Design review of an antibody Fv against Rhodohalobacter acylphosphatase

The antibody covered a stretch of β-sheet on Rhodohalobacter acylphosphatase, together with a short loop and one side of a helix. This surface mixed small and medium hydrophobic side chains with polar and charged ones, many of them acidic. All structures and binding effects described here came from computational prediction, and none was measured in a laboratory.

Target sequence: MKFKEMKLLISGRVQGVGFRHFTRTNAGELGLKGWVRNLNNGDVEALLQGPENKLSEMIEKLKNGPLPARVDQIEVVSESDNPDDIGDNFKVVR

Starting antibody: VH: EVQLQQSGAELVRPGASVKLSCKASGYTFIDNRMHWVKQTPVHGLEWIGAIFLEQGIIVYNQKFKGKATLTADISSTTAYMELRSLTSEDSAVYFCISDRLSTRIDYWGQGTTLTVSS VL: DIVMTQSPSSLAVSAGEKVTLSCKSSQSSLIWKFLKENLAWYQQKPGLSPTLLIYWASKRASGVPDRFTGSGSGTDFTLTITSVQAEDLAVYYCKQYNYPSTFGGGTKLEIK

Computed backbone of the complex, before any changes:
């Protein structure tokens, strides 16, 4: 499987509903690297690195989100087959 | 109410550079993306690229990499596009467009006519 | 890049007629196809900037008359104008929002 990076924007009722914690927990279980943060405009931004099949699994989880959330749209802003090394964990950032 | 006011028409010579501006008002500037679009009779509307203002990410159409450079000044709520090494192929009307993911509603500037003539 | 192909390139119809414009994409809406299609339709009247008619493939923008209807999914999208009026003289463009974003070549609508 190809190791890739994807940067996502996620819109809907996605702030104040445990979405970043949901993202960190599920990304960690899938062995993905990266980070997630809230944007001032109400969207969530996530950077995901890992095997392509695990990235696809993660995106399916994000479409559902945690129970209080409503995910209206996901947008892939960028993809890379040659991602920079960002360490081994997935974290919530500011 | 949202307004995008673009700079005036430009007449320039081949080989020169030009910097077009798009002044935004009526919304929180960093919340949106700013796109640029080229219009010619032959090709219609062509998307040049966008700047994601909060994140500082710039995405270009491959056709315009090396031709266009997108920048913005947050404090003046103004976006810019510089076009370099101008040729007659660059003669067009250029639009700026502001949007955000959550609504998909966009706002267009009035357009700037660029004429490249020797 | 996703290529957007519009047809016909132009047409002329009488007022009151129904018009159907086609927009086809070279790829379906990626592996990230979610609940809403990333496709819009624009109307550009002579001498003016384009204006948004339809977003998310079928959602009418504010102030757009009911005679404009967007439909379709995947790779095949349609703009239908029922009972065309004189003010509908314009070029109509489709656009997909994935990056890099791309427009169709446009359809010029003339009223006889």
């Amino acid at each position: 499987m190809k190791f890739k990076e994807m940067k996502l924007l996620i819109s809907g009722r996605v702030q104040g509903v445990g979405f970043r914690h949901f993202t960190r927990t599920n990304a960690g279980e899938l062995g993905l690297k990266g980070w997630v943060r809230n944007l001032n405009n109400g969207d969530v931004e996530a950077l995901l690195q890992g095997p392509e099949n695990k990235l696809s699994e993660m995106i399916e989880k994000l479409k559902n989100g945690p129970l209080p959330a409503r995910v209206d749209q996901i947008e892939v802003v960028s993809e890379s087959d040659n991602p920079d090394d960002i360490g081994d964990n997935f974290k919530v950032v500011r | 109410e949202v307004q995008l006011q673009q700079s005036g028409a430009e007449l320039v010579r081949p080989g020169a550079s030009v910097k077009l501006s798009c002044k935004a008002s009526g919304y929180t500037f960093i919340d949106n993306r700013m796109h640029w679009v080229k219009q010619t009779p032959v090709h219609g509307l062509e998307w040049i690229g966008a700047i994601f203002l909060e994140q500082g990410i710039i995405v270009y159409n491959q056709k315009f990499k090396g031709k266009a450079t997108l920048t913005a000044d947050i404090s003046s709520t103004t976006a810019y596009m510089e076009l370099r090494s101008l040729t007659s192929e660059d003669s067009a009307v250029y639009f700026c467009i502001s949007d955000r993911l959550s609504t998909r509603i966009d706002y267009w500037g009035q357009g700037t006519t660029l004429t490249v003539s020797s | 890049d996703i290529v957007m192909t519009q047809s016909p390139s132009s047409l002329a119809v009488s007022a009151g007629e129904k018009v159907t414009l086609s927009c086809k994409s070279s790829q379906s809406s990626l592996i990230w196809k979610f609940l809403k299609e990333n496709l819009a339709w624009y109307q550009q009247k002579p001498g003016l900037s384009p204006t948004l008619l339809i977003y998310w493939a079928s959602k009418r923008a504010s102030g757009v008359p009911d005679r404009f209807t967007g439909s379709g999914s995947g790779t095949d999208f349609t703009l239908t104008i029922t009972s065309v009026q004189a003010e509908d003289l314009a070029v109509y463009y489709c656009k997909q929002y994935n990056y890099p974003s791309t427009f169709g070549g446009g359809t010029k609508l003339e009223i006889k």

Residues are numbered sequentially along each chain, not by an antibody scheme. In the starting model, heavy-chain L101 lay across target L9, I10, S11, Q73 and E75, while heavy-chain R33 and R104 formed salt bridges with target E75. Heavy-chain D31 and E54 met the loop at target N40 and N41. The light chain ran along the target strand from Q73 to V77 and reached the helix at target K63.

The first mutant, light-chain K36→D + N38→L, was predicted to be very harmful. The backbone of light-chain K36 had hydrogen-bonded to target Q73, as had light-chain N38, and the mutant could not be placed reliably on the target. Leucine lacks asparagine's hydrogen-bonding amide, and aspartate may have been unwelcome near target D72, but the effects were not separated.

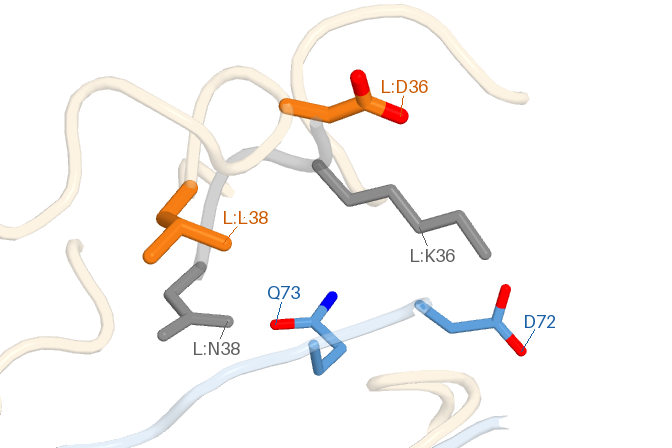
Light-chain K36→D + N38→L near target D72 and Q73, with old side chains in gray, new ones in orange and target residues in blue. In every panel, a dashed line is a polar contact in that particular model; the discussion ignores those that don't recur across predictions.

With heavy-chain D31→E + R100→T + light-chain Y99→V, predicted affinity decreased sharply. Heavy-chain D31 had held target N41, which heavy-chain R100 only grazed, and light-chain Y99 had rested on target E75 and V77. Valine may have been too short to replace the ring, although there was no dependable model of the complex in which to check this.

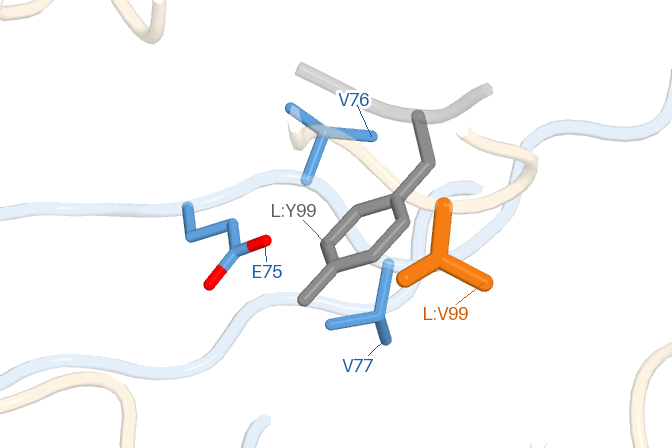
Light-chain Y99→V beside target E75, V76 and V77.

Heavy-chain R100→Q + light-chain W32→H + Y99→R was also predicted to be very harmful, and its binding position was uncertain. Of the replaced residues, only light-chain Y99 had made substantial contact. Trading its ring for a flexible, charged chain beside target V77 was a plausible cost, but the other swaps could have disturbed their loops.

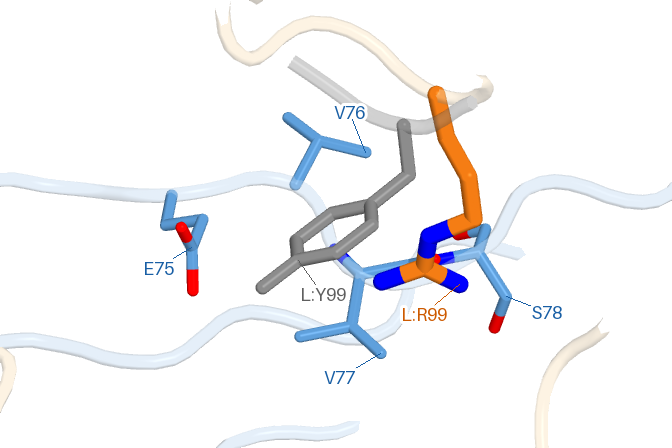
Light-chain Y99→R, laid onto the earlier design's pose, with target E75, V76, V77 and S78.

Heavy-chain E54→H + light-chain K33→E greatly decreased predicted affinity. Heavy-chain E54 had lain against target L39 and N40 and hydrogen-bonded to the latter's backbone, whereas light-chain K33 only brushed target K63. No convincing complex emerged. Histidine may have fitted the loop poorly, or the added glutamate may have been repelled by the target's acidic residues.

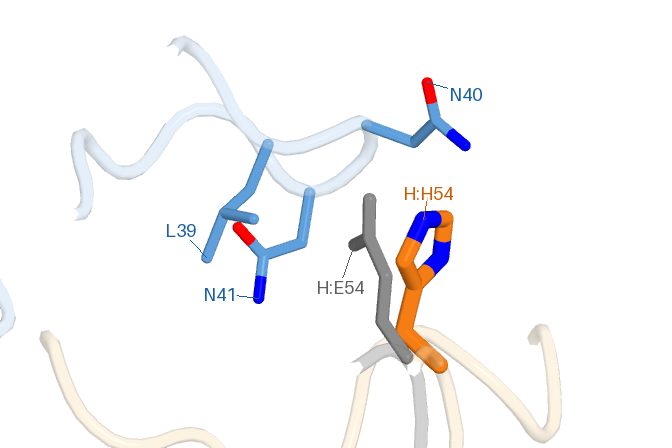
Heavy-chain E54→H, overlaid on the earlier design's pose, with target L39, N40 and N41.

On its own, light-chain Y99→F was predicted to be very harmful to the starting design. The swap removed only a hydroxyl from the ring that touched target E75 and V77, yet the antibody no longer had a well-defined placement. That hydroxyl had shown no hydrogen bond to the target, so the contacts did not explain the loss.

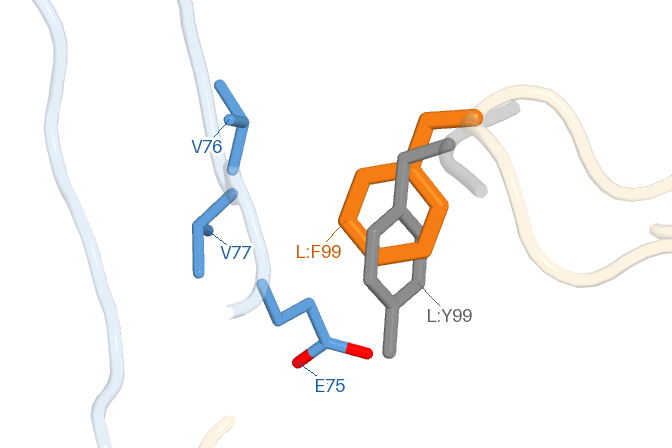
Light-chain Y99→F, placed on the earlier design's pose, with target E75, V76 and V77.

Light-chain E37→K increased predicted affinity and replaced the starting design as the best design so far. Neither side chain touched the target consistently, though light-chain L30 gained contact with target E52, and light-chain Y99 with target V76. Reversing the charge probably suited a surface that included target D72 and E75.

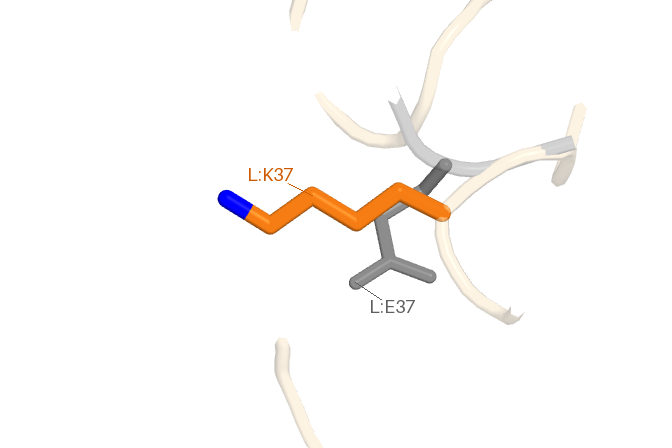
Light-chain E37→K, with the old binder laid onto the new pose and no target residue close enough to be drawn.

Adding heavy-chain N32→Y + light-chain Y99→F was predicted to be very helpful, and both swaps were carried forward. Heavy-chain position 32 made no lasting contact before or after. Light-chain F99 kept the tyrosine's backbone hydrogen bond to target V76, while its packing moved from target V76 and V77 to E75 and V77. Light-chain W56 also reached target Q73. Since the phenylalanine had fared badly in the starting design, its effect apparently depended on the surrounding sequence, and neither swap could be credited alone.

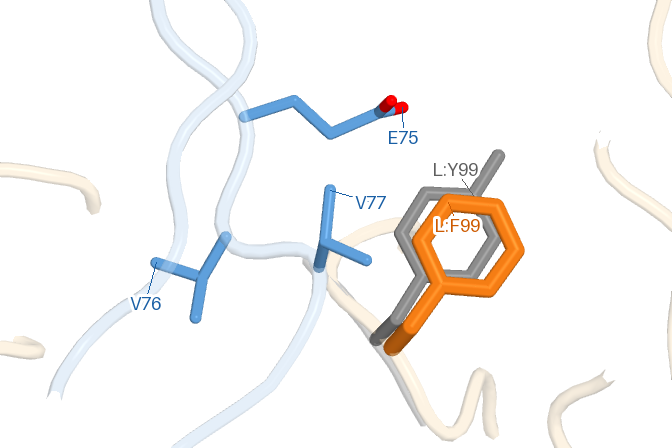
Light-chain Y99→F next to target E75, V76 and V77.

Predicted affinity decreased with heavy-chain F52→Y alone. Either ring covered target L9 and V77. Farther away, light-chain L30 moved from target E52 to N53, and light-chain I31 met target S56 and I59. This suggested a small change in how the antibody sat, but gave no clear cause for the decrease.

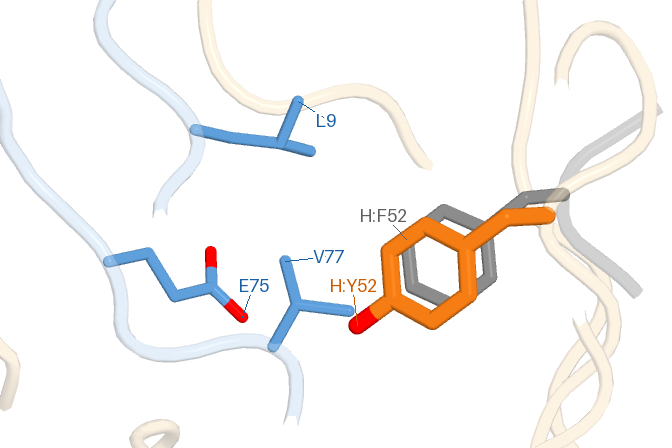
Heavy-chain F52→Y with target L9, E75 and V77.

Heavy-chain F52→Y + light-chain S29→H + Y97→S was predicted to be helpful and became the best design so far. Heavy-chain Y52 stayed on target L9 and V77, and light-chain position 29 still had no stable contact. Light-chain Y97 had only skimmed target Q73 and E75, but the serine hydrogen-bonded to that glutamate. Light-chain K37 gained hydrogen bonds to target D72 and Q73, while heavy-chain R104 and light-chain W56 lost their packing against target Q73. The small serine may have let the light chain settle along the strand, although it was never tested alone.

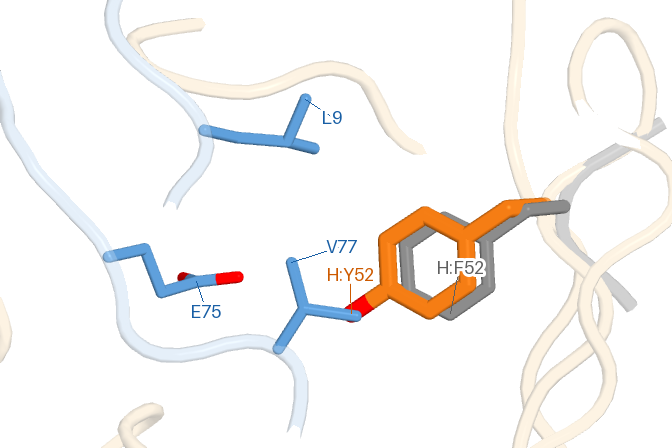
Heavy-chain F52→Y beside target L9, E75 and V77.

A large decrease in predicted affinity followed heavy-chain R100→L + light-chain F34→Y + K37→Y. Heavy-chain R100 had by now acquired a hydrogen bond to the backbone of target N41, and leucine kept only the packing there. Light-chain Y37 lost the lysine's bonds to target D72 and Q73, while light-chain Y34 stayed on target I59 and added E60. Losing hydrogen bonds and positive charge probably outweighed that extra contact.

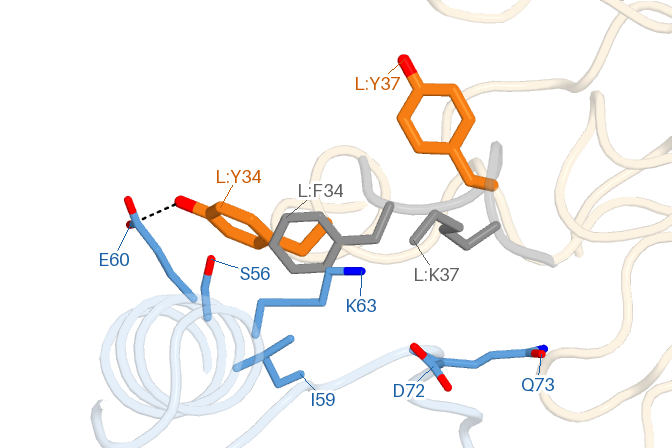
Light-chain F34→Y + K37→Y with target S56, I59, E60, K63, D72 and Q73.

Heavy-chain R33→I + light-chain L30→R + W56→Y was predicted to be very harmful and yielded no trustworthy complex. Heavy-chain R33 had paired with target E75, light-chain L30 had touched target S56, and light-chain W56 had engaged target D72 and Q73. Isoleucine cannot form a salt bridge, which made the arginine's removal a reasonable but unproven suspect.

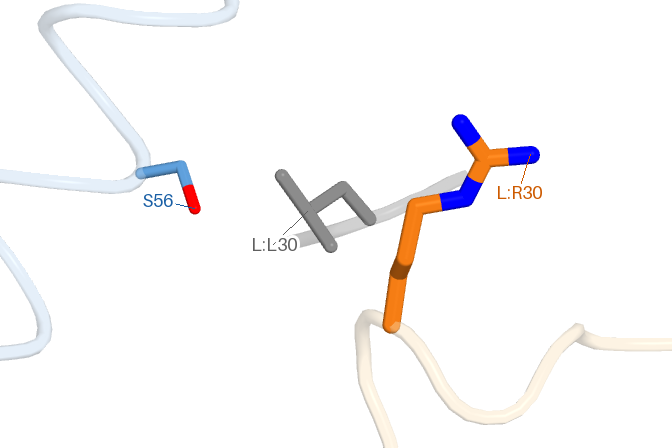
Light-chain L30→R, laid onto the earlier design's pose, near target S56.

The reversal light-chain F99→Y was predicted to be harmless but brought no gain, so phenylalanine stayed. Both residues bonded backbone to backbone with target V76 and lay against target V76, V77 and S78. Light-chain K33 picked up packing against target E60. In this background, the hydroxyl appeared to matter little.

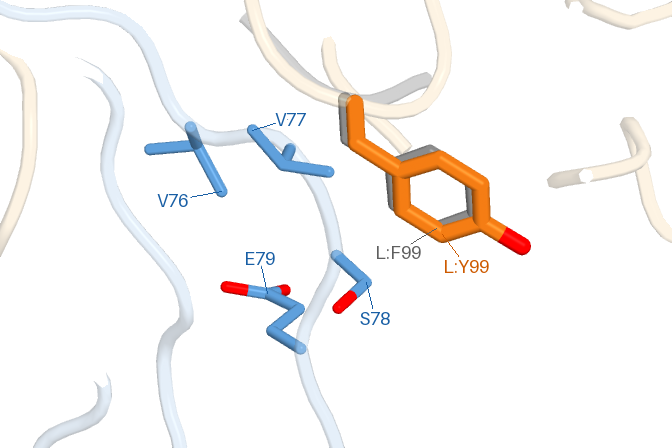
Light-chain F99→Y with target V76, V77, S78 and E79.

Heavy-chain Y52→M + light-chain F99→Y decreased predicted affinity. The light-chain tyrosine retained the earlier contacts and added target E79. Because that swap had been neutral alone, methionine was the likelier cause: it kept target V77 but lost L9, and heavy-chain I57 left target K7. New hydrogen bonds from heavy-chain E54 and Q55 to target N40 and E45 did not compensate. A broad ring seemed better able to span this hydrophobic patch.

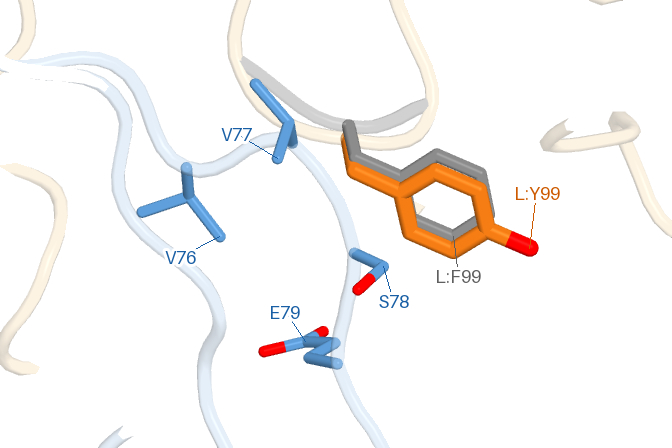
Light-chain F99→Y alongside target V76, V77, S78 and E79.

The mutant with heavy-chain D31→W + light-chain W56→Y + N98→Y showed a steep decrease in predicted affinity. Heavy-chain W31 preserved the contacts with target N41, and light-chain Y56 held target Q73 but lost D72. Light-chain Y98 exchanged the asparagine's hydrogen bond to the backbone of target V76 for one to target E79. Bonds from light-chain K37, S97 and F99 to target Q73, E75 and V76 also disappeared, suggesting that the fit along the strand had loosened.

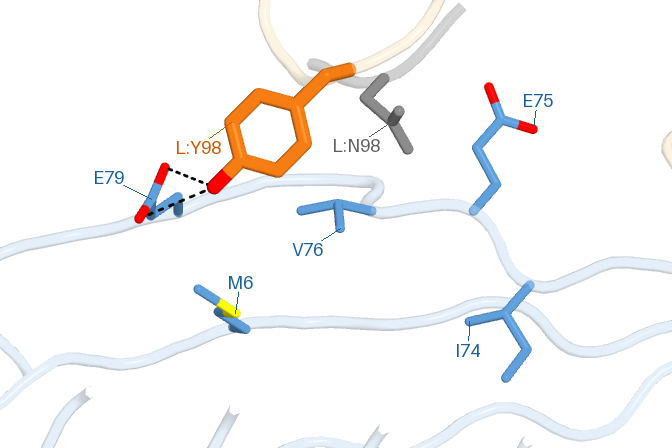
Light-chain N98→Y among target M6, I74, E75, V76 and E79.

Light-chain K33→E + S97→T was predicted to be harmful. Threonine preserved the hydrogen bond to target E75, but glutamate abolished the salt bridge that light-chain K33 had made with target E60. Despite some new contacts elsewhere, light-chain F34 left target I59, and light-chain K37 lost its bonds to target D72 and Q73. Charge repulsion would fit both mutants containing light-chain K33→E, though threonine's extra methyl could also have contributed.

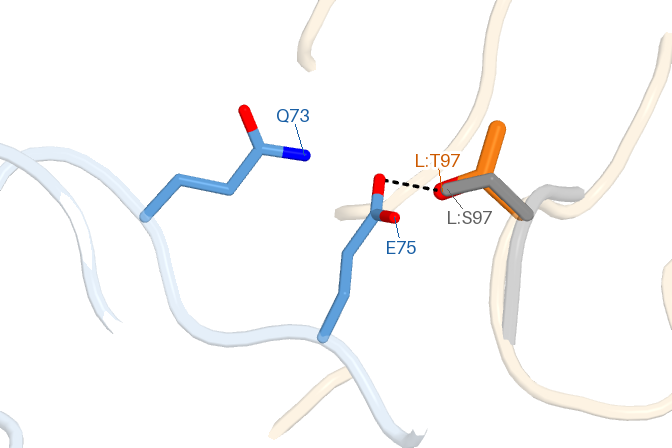
Light-chain S97→T with target Q73 and E75.

Predicted affinity was essentially unchanged by light-chain L30→Y + I31→L, and the pair was not kept. Where light-chain L30 had touched target S56, tyrosine reached target K4, M6 and E52 and hydrogen-bonded to target E79. Light-chain L31 settled against target M6 and V76, where isoleucine had only grazed the methionine. The wider contact brought no evident benefit.

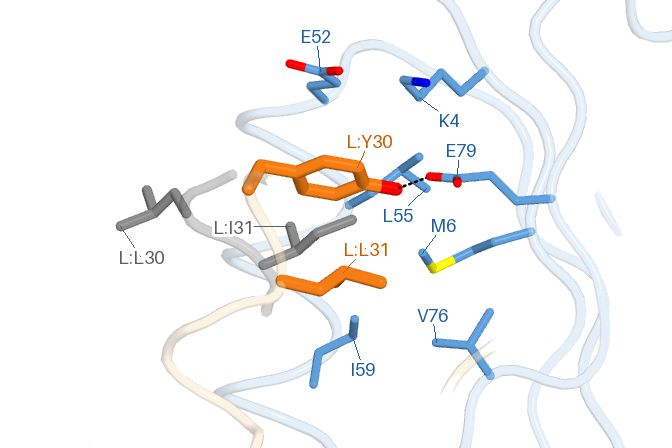
Light-chain L30→Y + I31→L with target K4, M6, E52, L55, I59, V76 and E79.

Heavy-chain L101→H + light-chain N98→S was predicted to be very harmful. Histidine touched the same target residues as leucine, but its polar ring may have suited the patch around target L9 less well. The shorter serine lost the backbone hydrogen bond to target V76 and most of its contact, and heavy-chain D31 came away from target N41. Either swap could have been responsible.

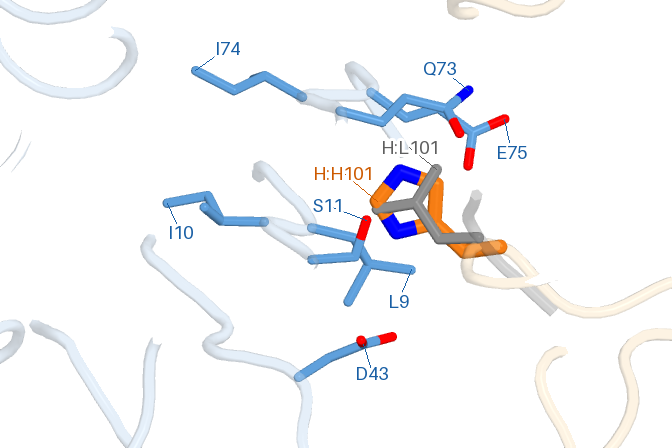
Heavy-chain L101→H with target L9, I10, S11, D43, Q73, I74 and E75.

Light-chain F34→A was predicted to be harmless, with no improvement to carry forward. The ring's contact with target I59 gave way to a hydrogen bond from the alanine backbone to target K63. Neighboring light-chain L35 moved onto target I59 and I74, perhaps filling in for the ring. Light-chain K37 lost its backbone bond to target Q73, so that bond appeared dispensable.

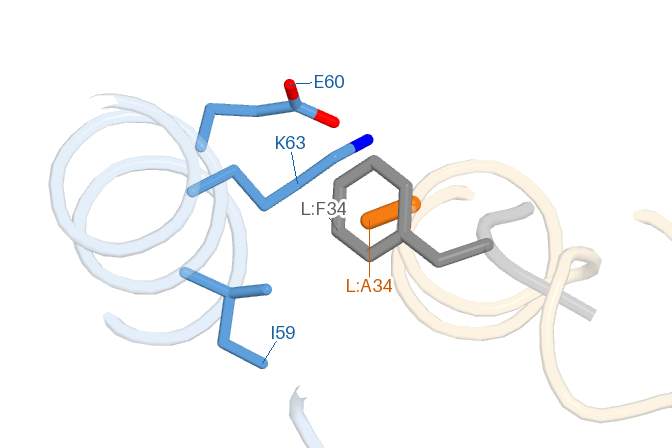
Light-chain F34→A near target I59, E60 and K63.

The best design overall carried heavy-chain N32→Y + F52→Y + light-chain S29→H + E37→K + Y97→S + Y99→F. Its predicted affinity was far above that of the start, and its interface was modelled with confidence.

Final antibody: VH: EVQLQQSGAELVRPGASVKLSCKASGYTFIDYRMHWVKQTPVHGLEWIGAIYLEQGIIVYNQKFKGKATLTADISSTTAYMELRSLTSEDSAVYFCISDRLSTRIDYWGQGTTLTVSS VL: DIVMTQSPSSLAVSAGEKVTLSCKSSQSHLIWKFLKKNLAWYQQKPGLSPTLLIYWASKRASGVPDRFTGSGSGTDFTLTITSVQAEDLAVYYCKQSNFPSTFGGGTKLEIK

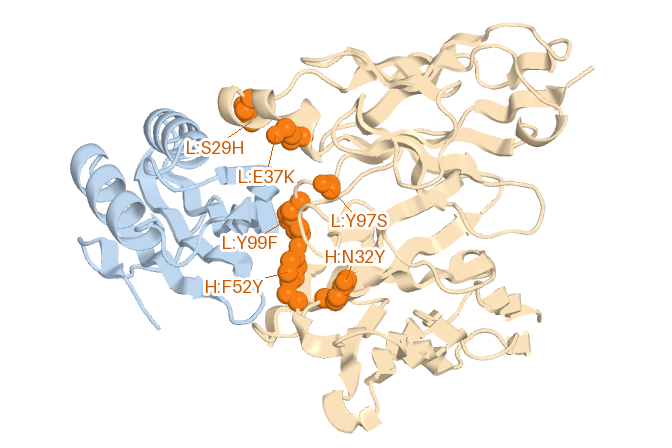
The whole final complex, with the target in pale blue, the binder in pale orange and the side chains that differ from the start as orange spheres.

The predictions favored a binder that followed the target strand from D72 to S78 with hydrogen bonds. Light-chain K37, N38, W56, S97 and N98 supplied these, along with the backbone of light-chain position 99, where either phenylalanine or tyrosine served in the final background. The patch around target L9 and V77 was best covered by leucine at heavy-chain 101 and an aromatic ring at heavy-chain 52. Heavy-chain D31, E54 and R100 held the loop at target N40 and N41.

The predictions also favored positive charge facing this acidic surface. Lysine at light-chain 37 was the only swap predicted to help in isolation, while heavy-chain R33 paired with target E75 and light-chain K33 with target E60. The changes to avoid, inferred mostly from combined swaps, were removing those basic residues, adding acids to the first light-chain loop, putting a polar residue at heavy-chain 101, and replacing light-chain N38 or N98 with side chains unable to keep their bonds to the strand. Light-chain positions 30, 31 and 34 tolerated some change, but extra contact there did not increase predicted affinity.